Researcher: The target is a PARP catalytic domain-containing protein from Aspergillaceae: MFKSEWKHPKTKGKLVSIYVVKNAKNPRLKLRFHGTQRACMIGNGSLQPCDNIECYLCSILKKGFSTNHANAGSMFGAGIYSSVVSSKADIYSRNHHIRSHAHVLILCGVDAGYSVDMKAAGNPGPCDSVEGLTKAEGGQLEYPETVVYDPARIKPLGLVVYTREGWTPR

The starting binder is a nanobody: DVQLQESGGGLVQAGGSLRLSCAASGSIDDFIDVGWWRQAPGKEREFVARILIGEDPVLADSVKGRFTISIDSAENTLALQMNRLKPEDTAVYYCFANEGRTYWGQGTQVTVSS

Predicted starting complex, target first:
């Protein structure tokens, strides 16, 4: 899944480990990747979440997703963004003030509910989730995005630990 | 905190061109995405264009073919080239940059006279 969903041609992710934190028992949950700010060494041999307020990854693991850092400049508004494409989620994965060769994505389960497909940027109207359509599907995105606006519709299920070929910490 | 400052707005006749710039206090190349939104009087803020690292730029359908978004790494600026301007392009234009947090500029007025 991680390797087969690495679609961006100019980058390469090399899988190191996958850790399952929760067993997904609901068959309606759709698996997605989520990239966020990591400010600790979680995934470098330890899975213990930290207490650093700047480590959004650990905050999500401990408290669940929230809209506190939602980007109002995003194409489909201030929501929680994820993708089936691992290399898309990797764009949002940032090591913040740490010297780790590893990167970490959150593997998450999305309960899409009433979902609206959107071709272009804008407000979706009443819905539970948005699927941003790709150019191949008649939309504007190169790679798909899934957006939920209620934090209860997306759950952290695991961690994907990987490296980026040719990337080193400074 | 990152500070963003727009420039290049003004009054222009329909059919004319303007180039907006957005200067960043940090390196523009370090942001995950950068872009432009606009707000006309009495209307909601509207997406114009963005660049996400590693992907082609995205422009709103209403400006596609007329506007071009680019990063000038040497000048450390985000630019919006606006050609064949129409009166409906009249708005305050805001740049944004996102690195985990989203930062906005204060806006620059663009007025297109008919």
């Amino acid at each position: 899944m991680f390797k087969s969903e690495w679609k961006h041609p100019k980058t390469k992710g090399k899988l190191v480990s996958i850790y399952v934190v929760k067993n997904a028992k609901n068959p309606r949950l759709k698996l997605r990747f989520h990239g966020t700010q990591r400010a600790c060494m979680i995934g470098n041999g330890s899975l213990q979440p930290c207490d650093n307020i700047e480590c959004y990854l650990c905050s999500i693991l401990k408290k669940g997703f929230s809209t506190n850092h939602a980007n109002a400049g995003s194409m489909f508004g201030a929501g929680i963004y994820s993708s089936v494409v691992s290399s898309k989620a990797d764009i949002y994965s940032r090591n913040h003030h740490i010297r780790s060769h590893a990167h970490v994505l959150i593997l998450c389960g999305v309960d899409a509910g009433y979902s609206v497909d959107m071709k272009a940027a804008g407000n979706p109207g009443p819905c539970d989730s948005v699927e941003g359509l790709t150019k191949a599907e008649g939309g504007q995105l190169e790679y798909p995005e899934t957006v939920v606006y209620d934090p209860a519709r997306i759950k952290p299920l695991g961690l994907v630990v990987y490296t980026r070929e040719g990337w080193t910490p400074r | 905190d990152v500070q963003l400052q727009e420039s290049g707005g003004g009054l222009v006749q329909a059919g004319g061109s303007l180039r907006l710039s957005c200067a960043a206090s940090g390196s523009i190349d370090d942001f995950i995405d950068v872009g432009w939104w606009r707000q006309a009087p009495g209307k909601e803020r509207e997406f114009v264009a963005r660049i996400l690292i590693g992907e082609d730029p995205v422009l709103a359908d209403s400006v596609k073919g007329r506007f071009t978004i680019s990063i000038d790494s040497a000048e450390n600026t985000l630019a919006l080239q606006m050609n064949r301007l129409k009166p409906e392009d009249t708005a305050v234009y805001y740049c944004f940059a996102n690195e985990g947090r989203t930062y906005w500029g204060q806006g620059t007025q663009v007025t297109v006279s008919s």

Where do they meet?

Modeller: All structures and binding outcomes here are computed, not measured. Numbering runs sequentially along each chain, without an antibody scheme. The binder's CDR3 and framework cover the target loop from Asn71 to Met75. CDR1 meets target Tyr92 and Arg94, while CDR2 spans the target's helical Lys88, Ile91 and Tyr92 and the loop bearing Gln140 and Glu142.

Researcher: Does D56N improve recognition of the target?

Modeller: No, predicted recognition is about the same. In CDR2, Asp56 forms a salt bridge with target Lys135 but sits near the negative Glu142. Asparagine trades that bridge for an extra hydrogen bond to Glu142 and removes the like charge, while two framework contacts disappear elsewhere. Gains and losses may cancel. The starting sequence remains the working design.

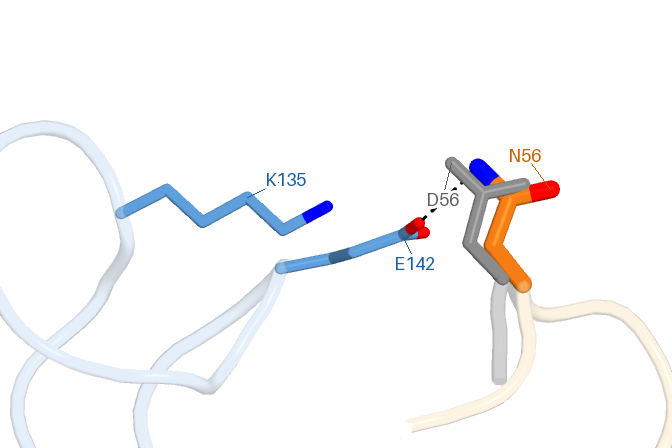
D56N is shown with the old side chain in gray, the new one in orange, and target Lys135 and Glu142 in blue. Only one of the repeated predictions is pictured each time, with dashes for its possible hydrogen bonds; the discussion ignores those that don't recur across predictions.

Researcher: Does the L52A mutant retain less affinity than the working design?

Modeller: Yes, it is predicted to retain far less. Leu52 in CDR2 rests against target Ile91 and Tyr92. The mutant cannot be placed reliably, so its contacts are unknown, but alanine is probably too short to cover this hydrophobic patch. Leucine stays.

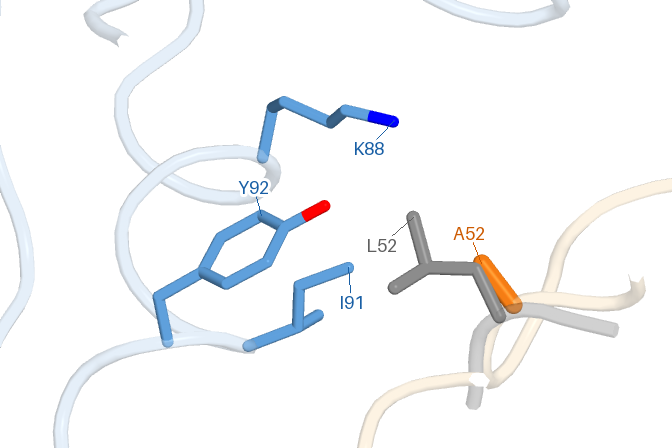
L52A is shown with target Lys88, Ile91 and Tyr92.

Researcher: Would one anticipate the G54L mutant to bind less well?

Modeller: No, comparable binding is anticipated. Gly54 in CDR2 only grazes target His8 and Glu142, whereas leucine reaches target Thr11. That contact apparently adds little, and the edit is not kept.

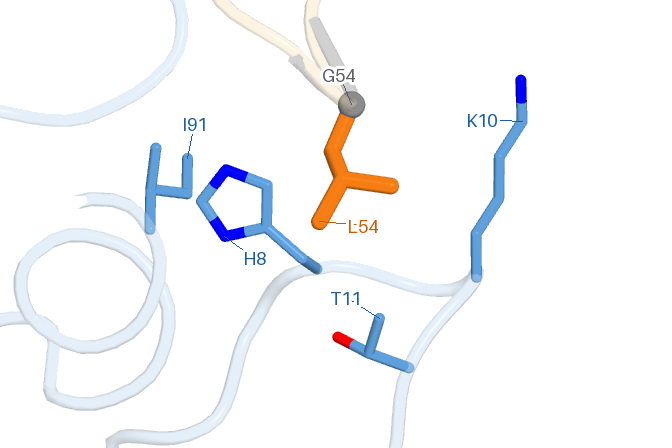
G54L is shown with target His8, Lys10, Thr11 and Ile91.

Researcher: Should I prioritize D30E when choosing which binders to make?

Modeller: There is no particular reason to, as predicted binding is essentially unchanged. Asp30 in CDR1 has a backbone hydrogen bond with target Arg94. The longer glutamate keeps the charge but only brushes that arginine, suggesting that the bond matters little. Aspartate stays.

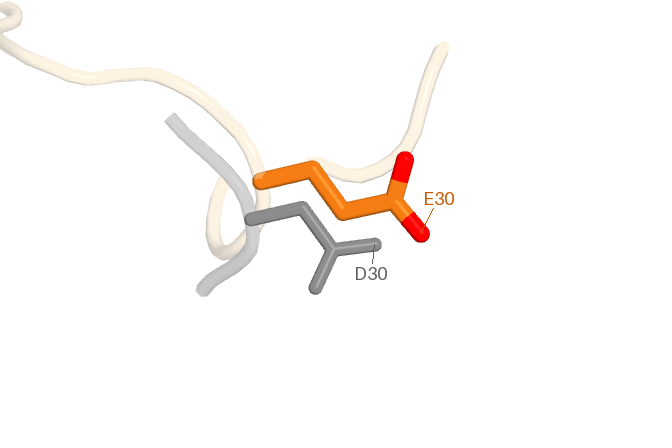
D30E is shown with no target residue close enough to be drawn.

Researcher: Tell me whether G100H raises, lowers or preserves binding.

Modeller: It lowers predicted binding. Gly100 in CDR3 makes only glancing contact with target Tyr56 and His69. The histidine mutant has no trustworthy bound arrangement, so contacts cannot explain the drop, and the edit is set aside.

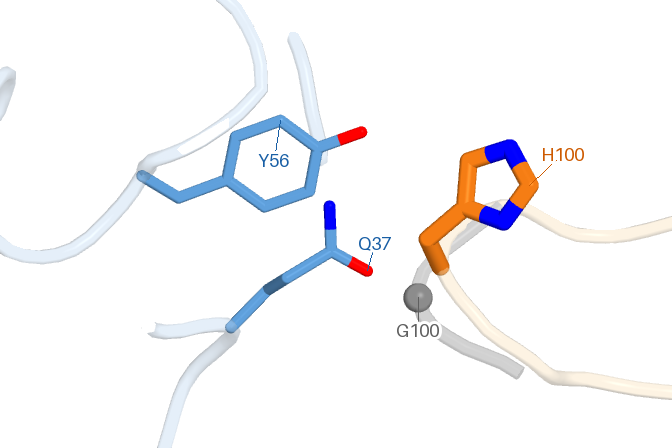
G100H is shown with target Gln37 and Tyr56.

Researcher: Does N98Y confer improved recognition?

Modeller: Yes, predicted recognition improves greatly. Asn98 in CDR3 lies against target Asn71. Tyrosine keeps that contact, reaches target Tyr92 and hydrogen-bonds to the backbone of His69, so its ring and hydroxyl plausibly tie the target's loop and helix together. Binder Leu52 also gains contact with target Lys88, and binder Thr102 shifts its packing from target Asn71 to Ala72, bonding to that residue's backbone. N98Y enters the working design.

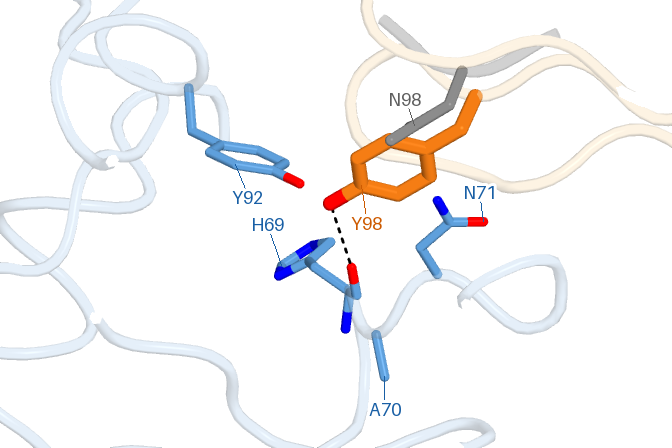
N98Y is shown with target His69, Ala70, Asn71 and Tyr92.

Researcher: Does the I32N mutant hold less affinity than this working design?

Modeller: Yes, its computed affinity is lower. Ile32 in CDR1 nestles against target Tyr92 and Arg94. Asparagine still meets Tyr92 and adds a hydrogen bond to the target's Ile91 backbone, but loses the Arg94 packing. The bond seems a poor substitute for nonpolar bulk, so isoleucine stays.

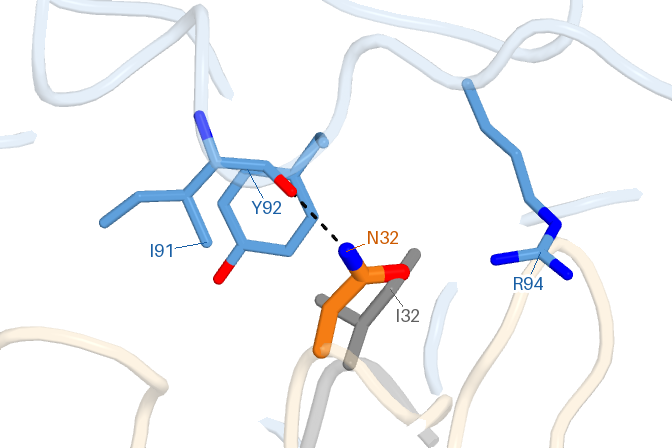
I32N is shown with target Ile91, Tyr92 and Arg94.

Researcher: Would you expect the F96Q mutant to bind less well?

Modeller: Yes, weaker binding is expected. Phe96 in CDR3 lies on target Gly73. Glutamine touches it too, but the binder's framework Trp37 loses its hydrogen bond to the Gly73 backbone. A flat ring may fit the exposed glycine and support that bond better than a flexible amide does. The edit is dropped.

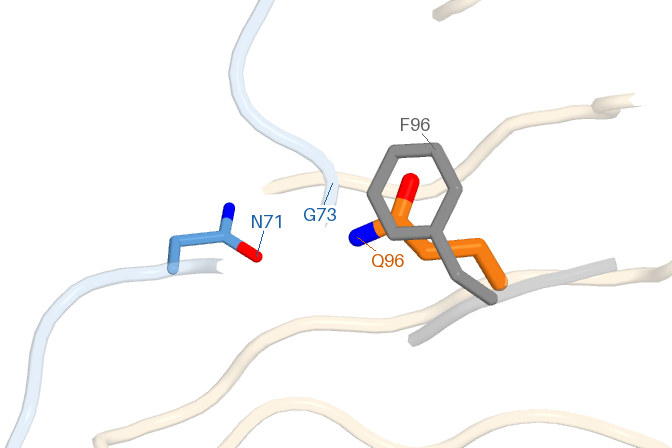
F96Q is shown with target Asn71 and Gly73.

Researcher: Should Y98E be a priority?

Modeller: No, deprioritize it; predicted binding falls sharply. Glutamate loses the tyrosine's bond to target His69 and scarcely reaches Asn71 or Tyr92. Binder Asp30 and Ile32 also lose contacts with target Arg94, as does binder Leu52 with target Lys88. Tyr98 appears to help seat the neighboring loops, and it stays.

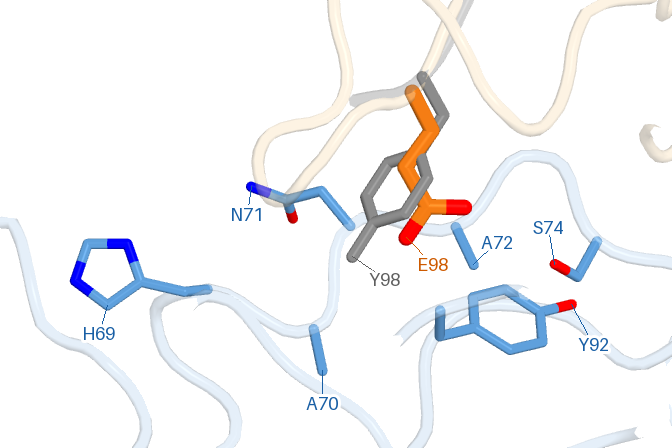
Y98E is shown with target His69, Ala70, Asn71, Ala72, Ser74 and Tyr92.

Researcher: Does I53A raise, lower or preserve binding?

Modeller: It raises modelled binding. Ile53 in CDR2 presses on target Ile91, while alanine merely skims Ile91 and Arg94. Less contact does not itself explain the gain, though a smaller side chain might let the loop settle more comfortably. I53A joins N98Y in the working design.

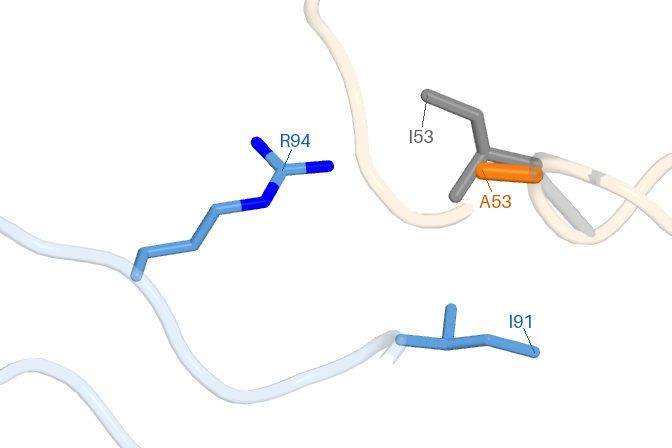
I53A is shown with target Ile91 and Arg94.

Researcher: Does L59G give better recognition of the target?

Modeller: No, predicted recognition is essentially unaffected. This CDR2 position hydrogen-bonds to target Gln140 through its backbone, which glycine does too, so the side chain seems dispensable. Binder Arg50 comes near the similarly positive target Lys88, with no evident net cost. The working design keeps leucine.

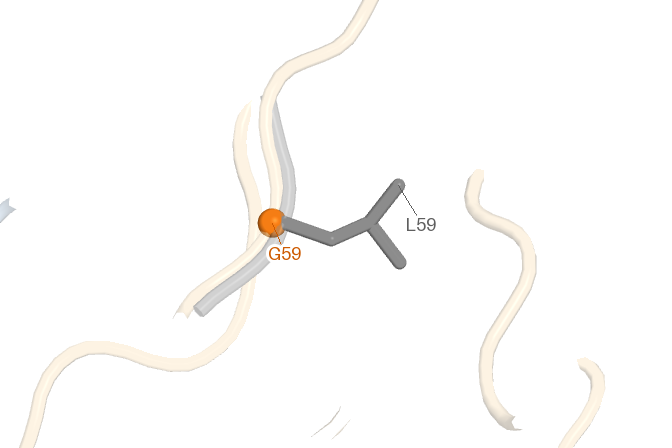
L59G is shown with no target residue near enough to be drawn.

Researcher: Does the F96Y mutant retain less affinity?

Modeller: No, it is predicted to retain about the same. Tyrosine preserves the ring's packing against target Gly73 and adds a hydrogen bond to its backbone, while binder Arg50 again approaches target Lys88. The ring seems to be what counts, with no net benefit from the hydroxyl. Phenylalanine stays.

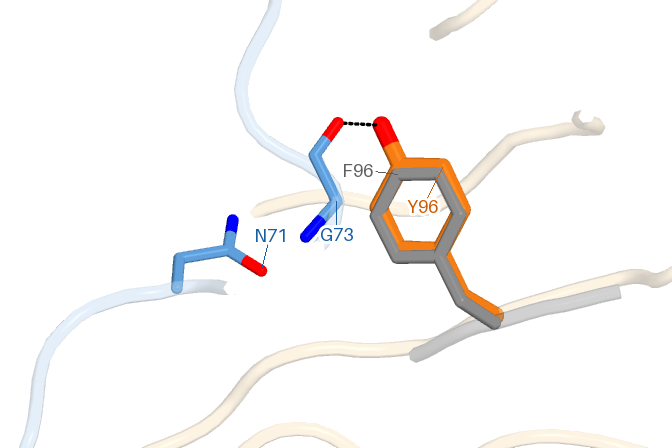
F96Y is shown with target Asn71 and Gly73.

Researcher: Would one anticipate weaker binding from the F96D mutant?

Modeller: Yes, weaker binding is anticipated. The short, charged aspartate hardly reaches target Gly73, binder Tyr98 loses its packing against target Tyr92, and binder Arg50 nears target Lys88. Together, the substitutions at position 96 suggest that an aromatic ring both covers the glycine and supports nearby contacts. The edit is not kept.

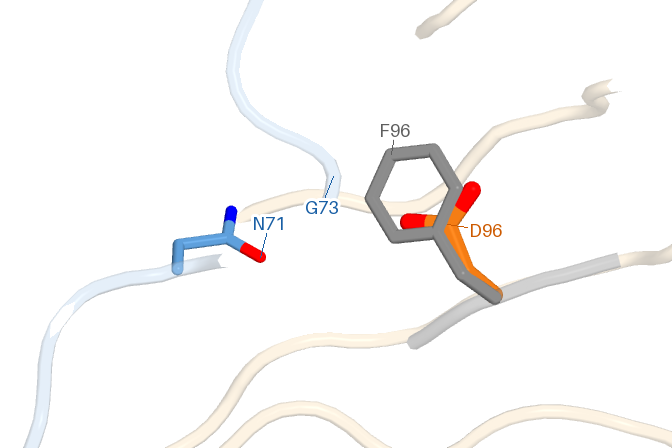
F96D is shown with target Asn71 and Gly73.

Researcher: Should I prioritize G100F?

Modeller: Yes, prioritize it; predicted binding rises. Where glycine only grazes target Tyr56 and His69, phenylalanine fits against target Thr36, Gln37, Tyr56 and Arg94 and makes a backbone hydrogen bond with His69. Binder Arg50 again lies near target Lys88. Since histidine fares worse than glycine, a hydrophobic ring may be the advantage, although that comparison comes from an earlier working design. G100F is carried forward.

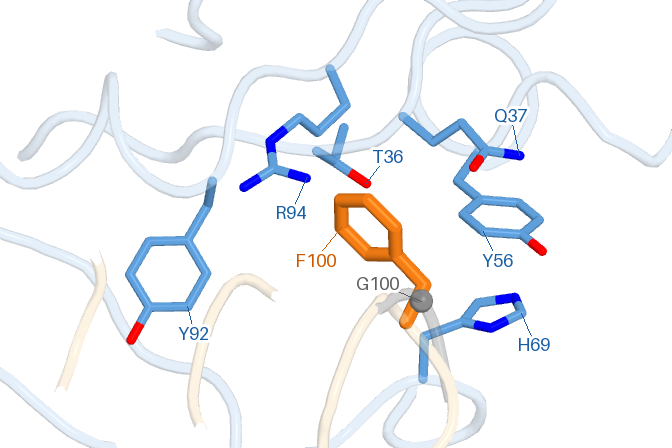
G100F is shown with target Thr36, Gln37, Tyr56, His69, Tyr92 and Arg94.

Researcher: Indicate whether D56H raises, lowers or preserves binding.

Modeller: It preserves predicted binding. In this working design, Asp56 already lacks its salt bridge to target Lys135. Histidine keeps the packing and backbone bond with target Glu142, adds another hydrogen bond and removes the like charge. As with asparagine, the unchanged backbone contact may matter more than the side chain. Aspartate stays.

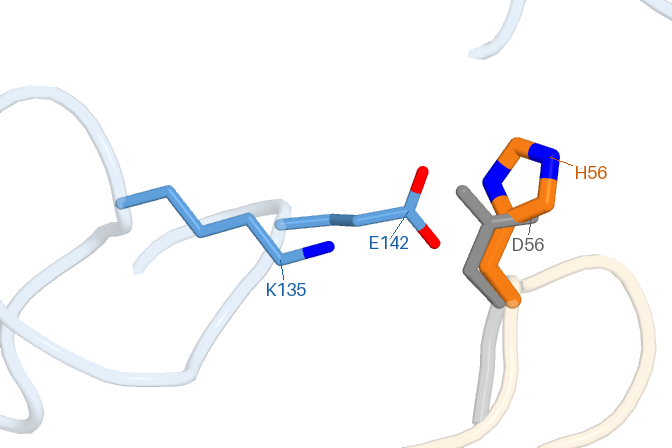
D56H is shown with target Lys135 and Glu142.

Researcher: Does E55Y improve recognition?

Modeller: No, predicted recognition worsens. Glu55 in CDR2 forms a salt bridge with target Lys88 and a hydrogen bond to His8. Tyrosine still lies against target His8, Lys88 and Glu142 and adds Tyr143, but gives up both polar links and the Ile91 contact. Binder Leu52 also slips off target Tyr92. Those links probably outweigh any repulsion between the glutamate and target Glu142, and Glu55 stays.

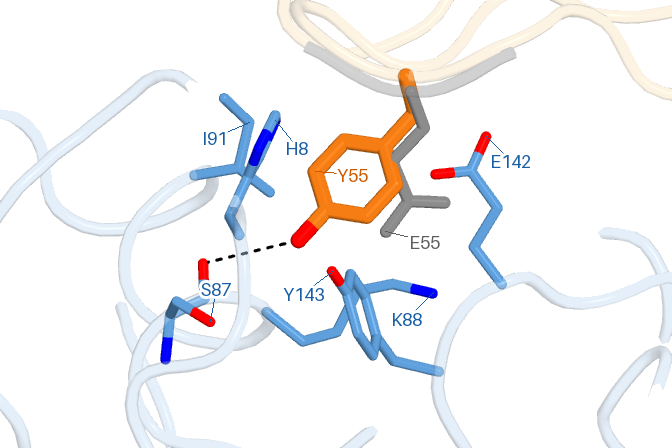
E55Y is shown with target His8, Ser87, Lys88, Ile91, Glu142 and Tyr143.

Researcher: Which design comes out best overall?

Modeller: The I53A/N98Y/G100F mutant, which has a confidently modelled interface and is predicted to bind far better than the start: DVQLQESGGGLVQAGGSLRLSCAASGSIDDFIDVGWWRQAPGKEREFVARILAGEDPVLADSVKGRFTISIDSAENTLALQMNRLKPEDTAVYYCFAYEFRTYWGQGTQVTVSS

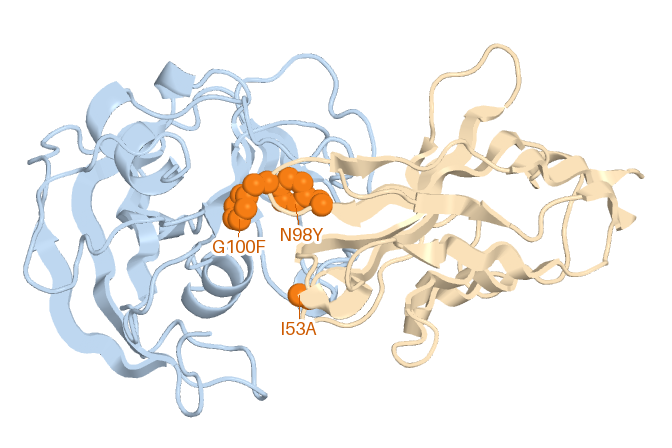
The whole final complex is shown with the target in pale blue, the binder in pale orange and the I53A/N98Y/G100F side chains as orange spheres.

Researcher: What does this target want from a binder?

Modeller: The predictions favor an aromatic CDR3: phenylalanine or tyrosine at 96 over target Gly73, tyrosine at 98 spanning target His69, Asn71 and Tyr92, and phenylalanine at 100 reaching target Tyr56 and its neighbors. They also favor the binder's hydrophobic Ile32 and Leu52 around target Tyr92, a small alanine at 53, and glutamate at 55 paired with target Lys88.

Binder positions 30, 54, 56 and 59 tolerate the substitutions tried, without gain. The predictions argue against trimming Leu52 to alanine, losing the ring at 96 or 98, and placing asparagine at 32, tyrosine at 55 or histidine at 100. An extra hydrogen bond is not enough by itself; here it accompanies better predicted binding only where new packing comes with it.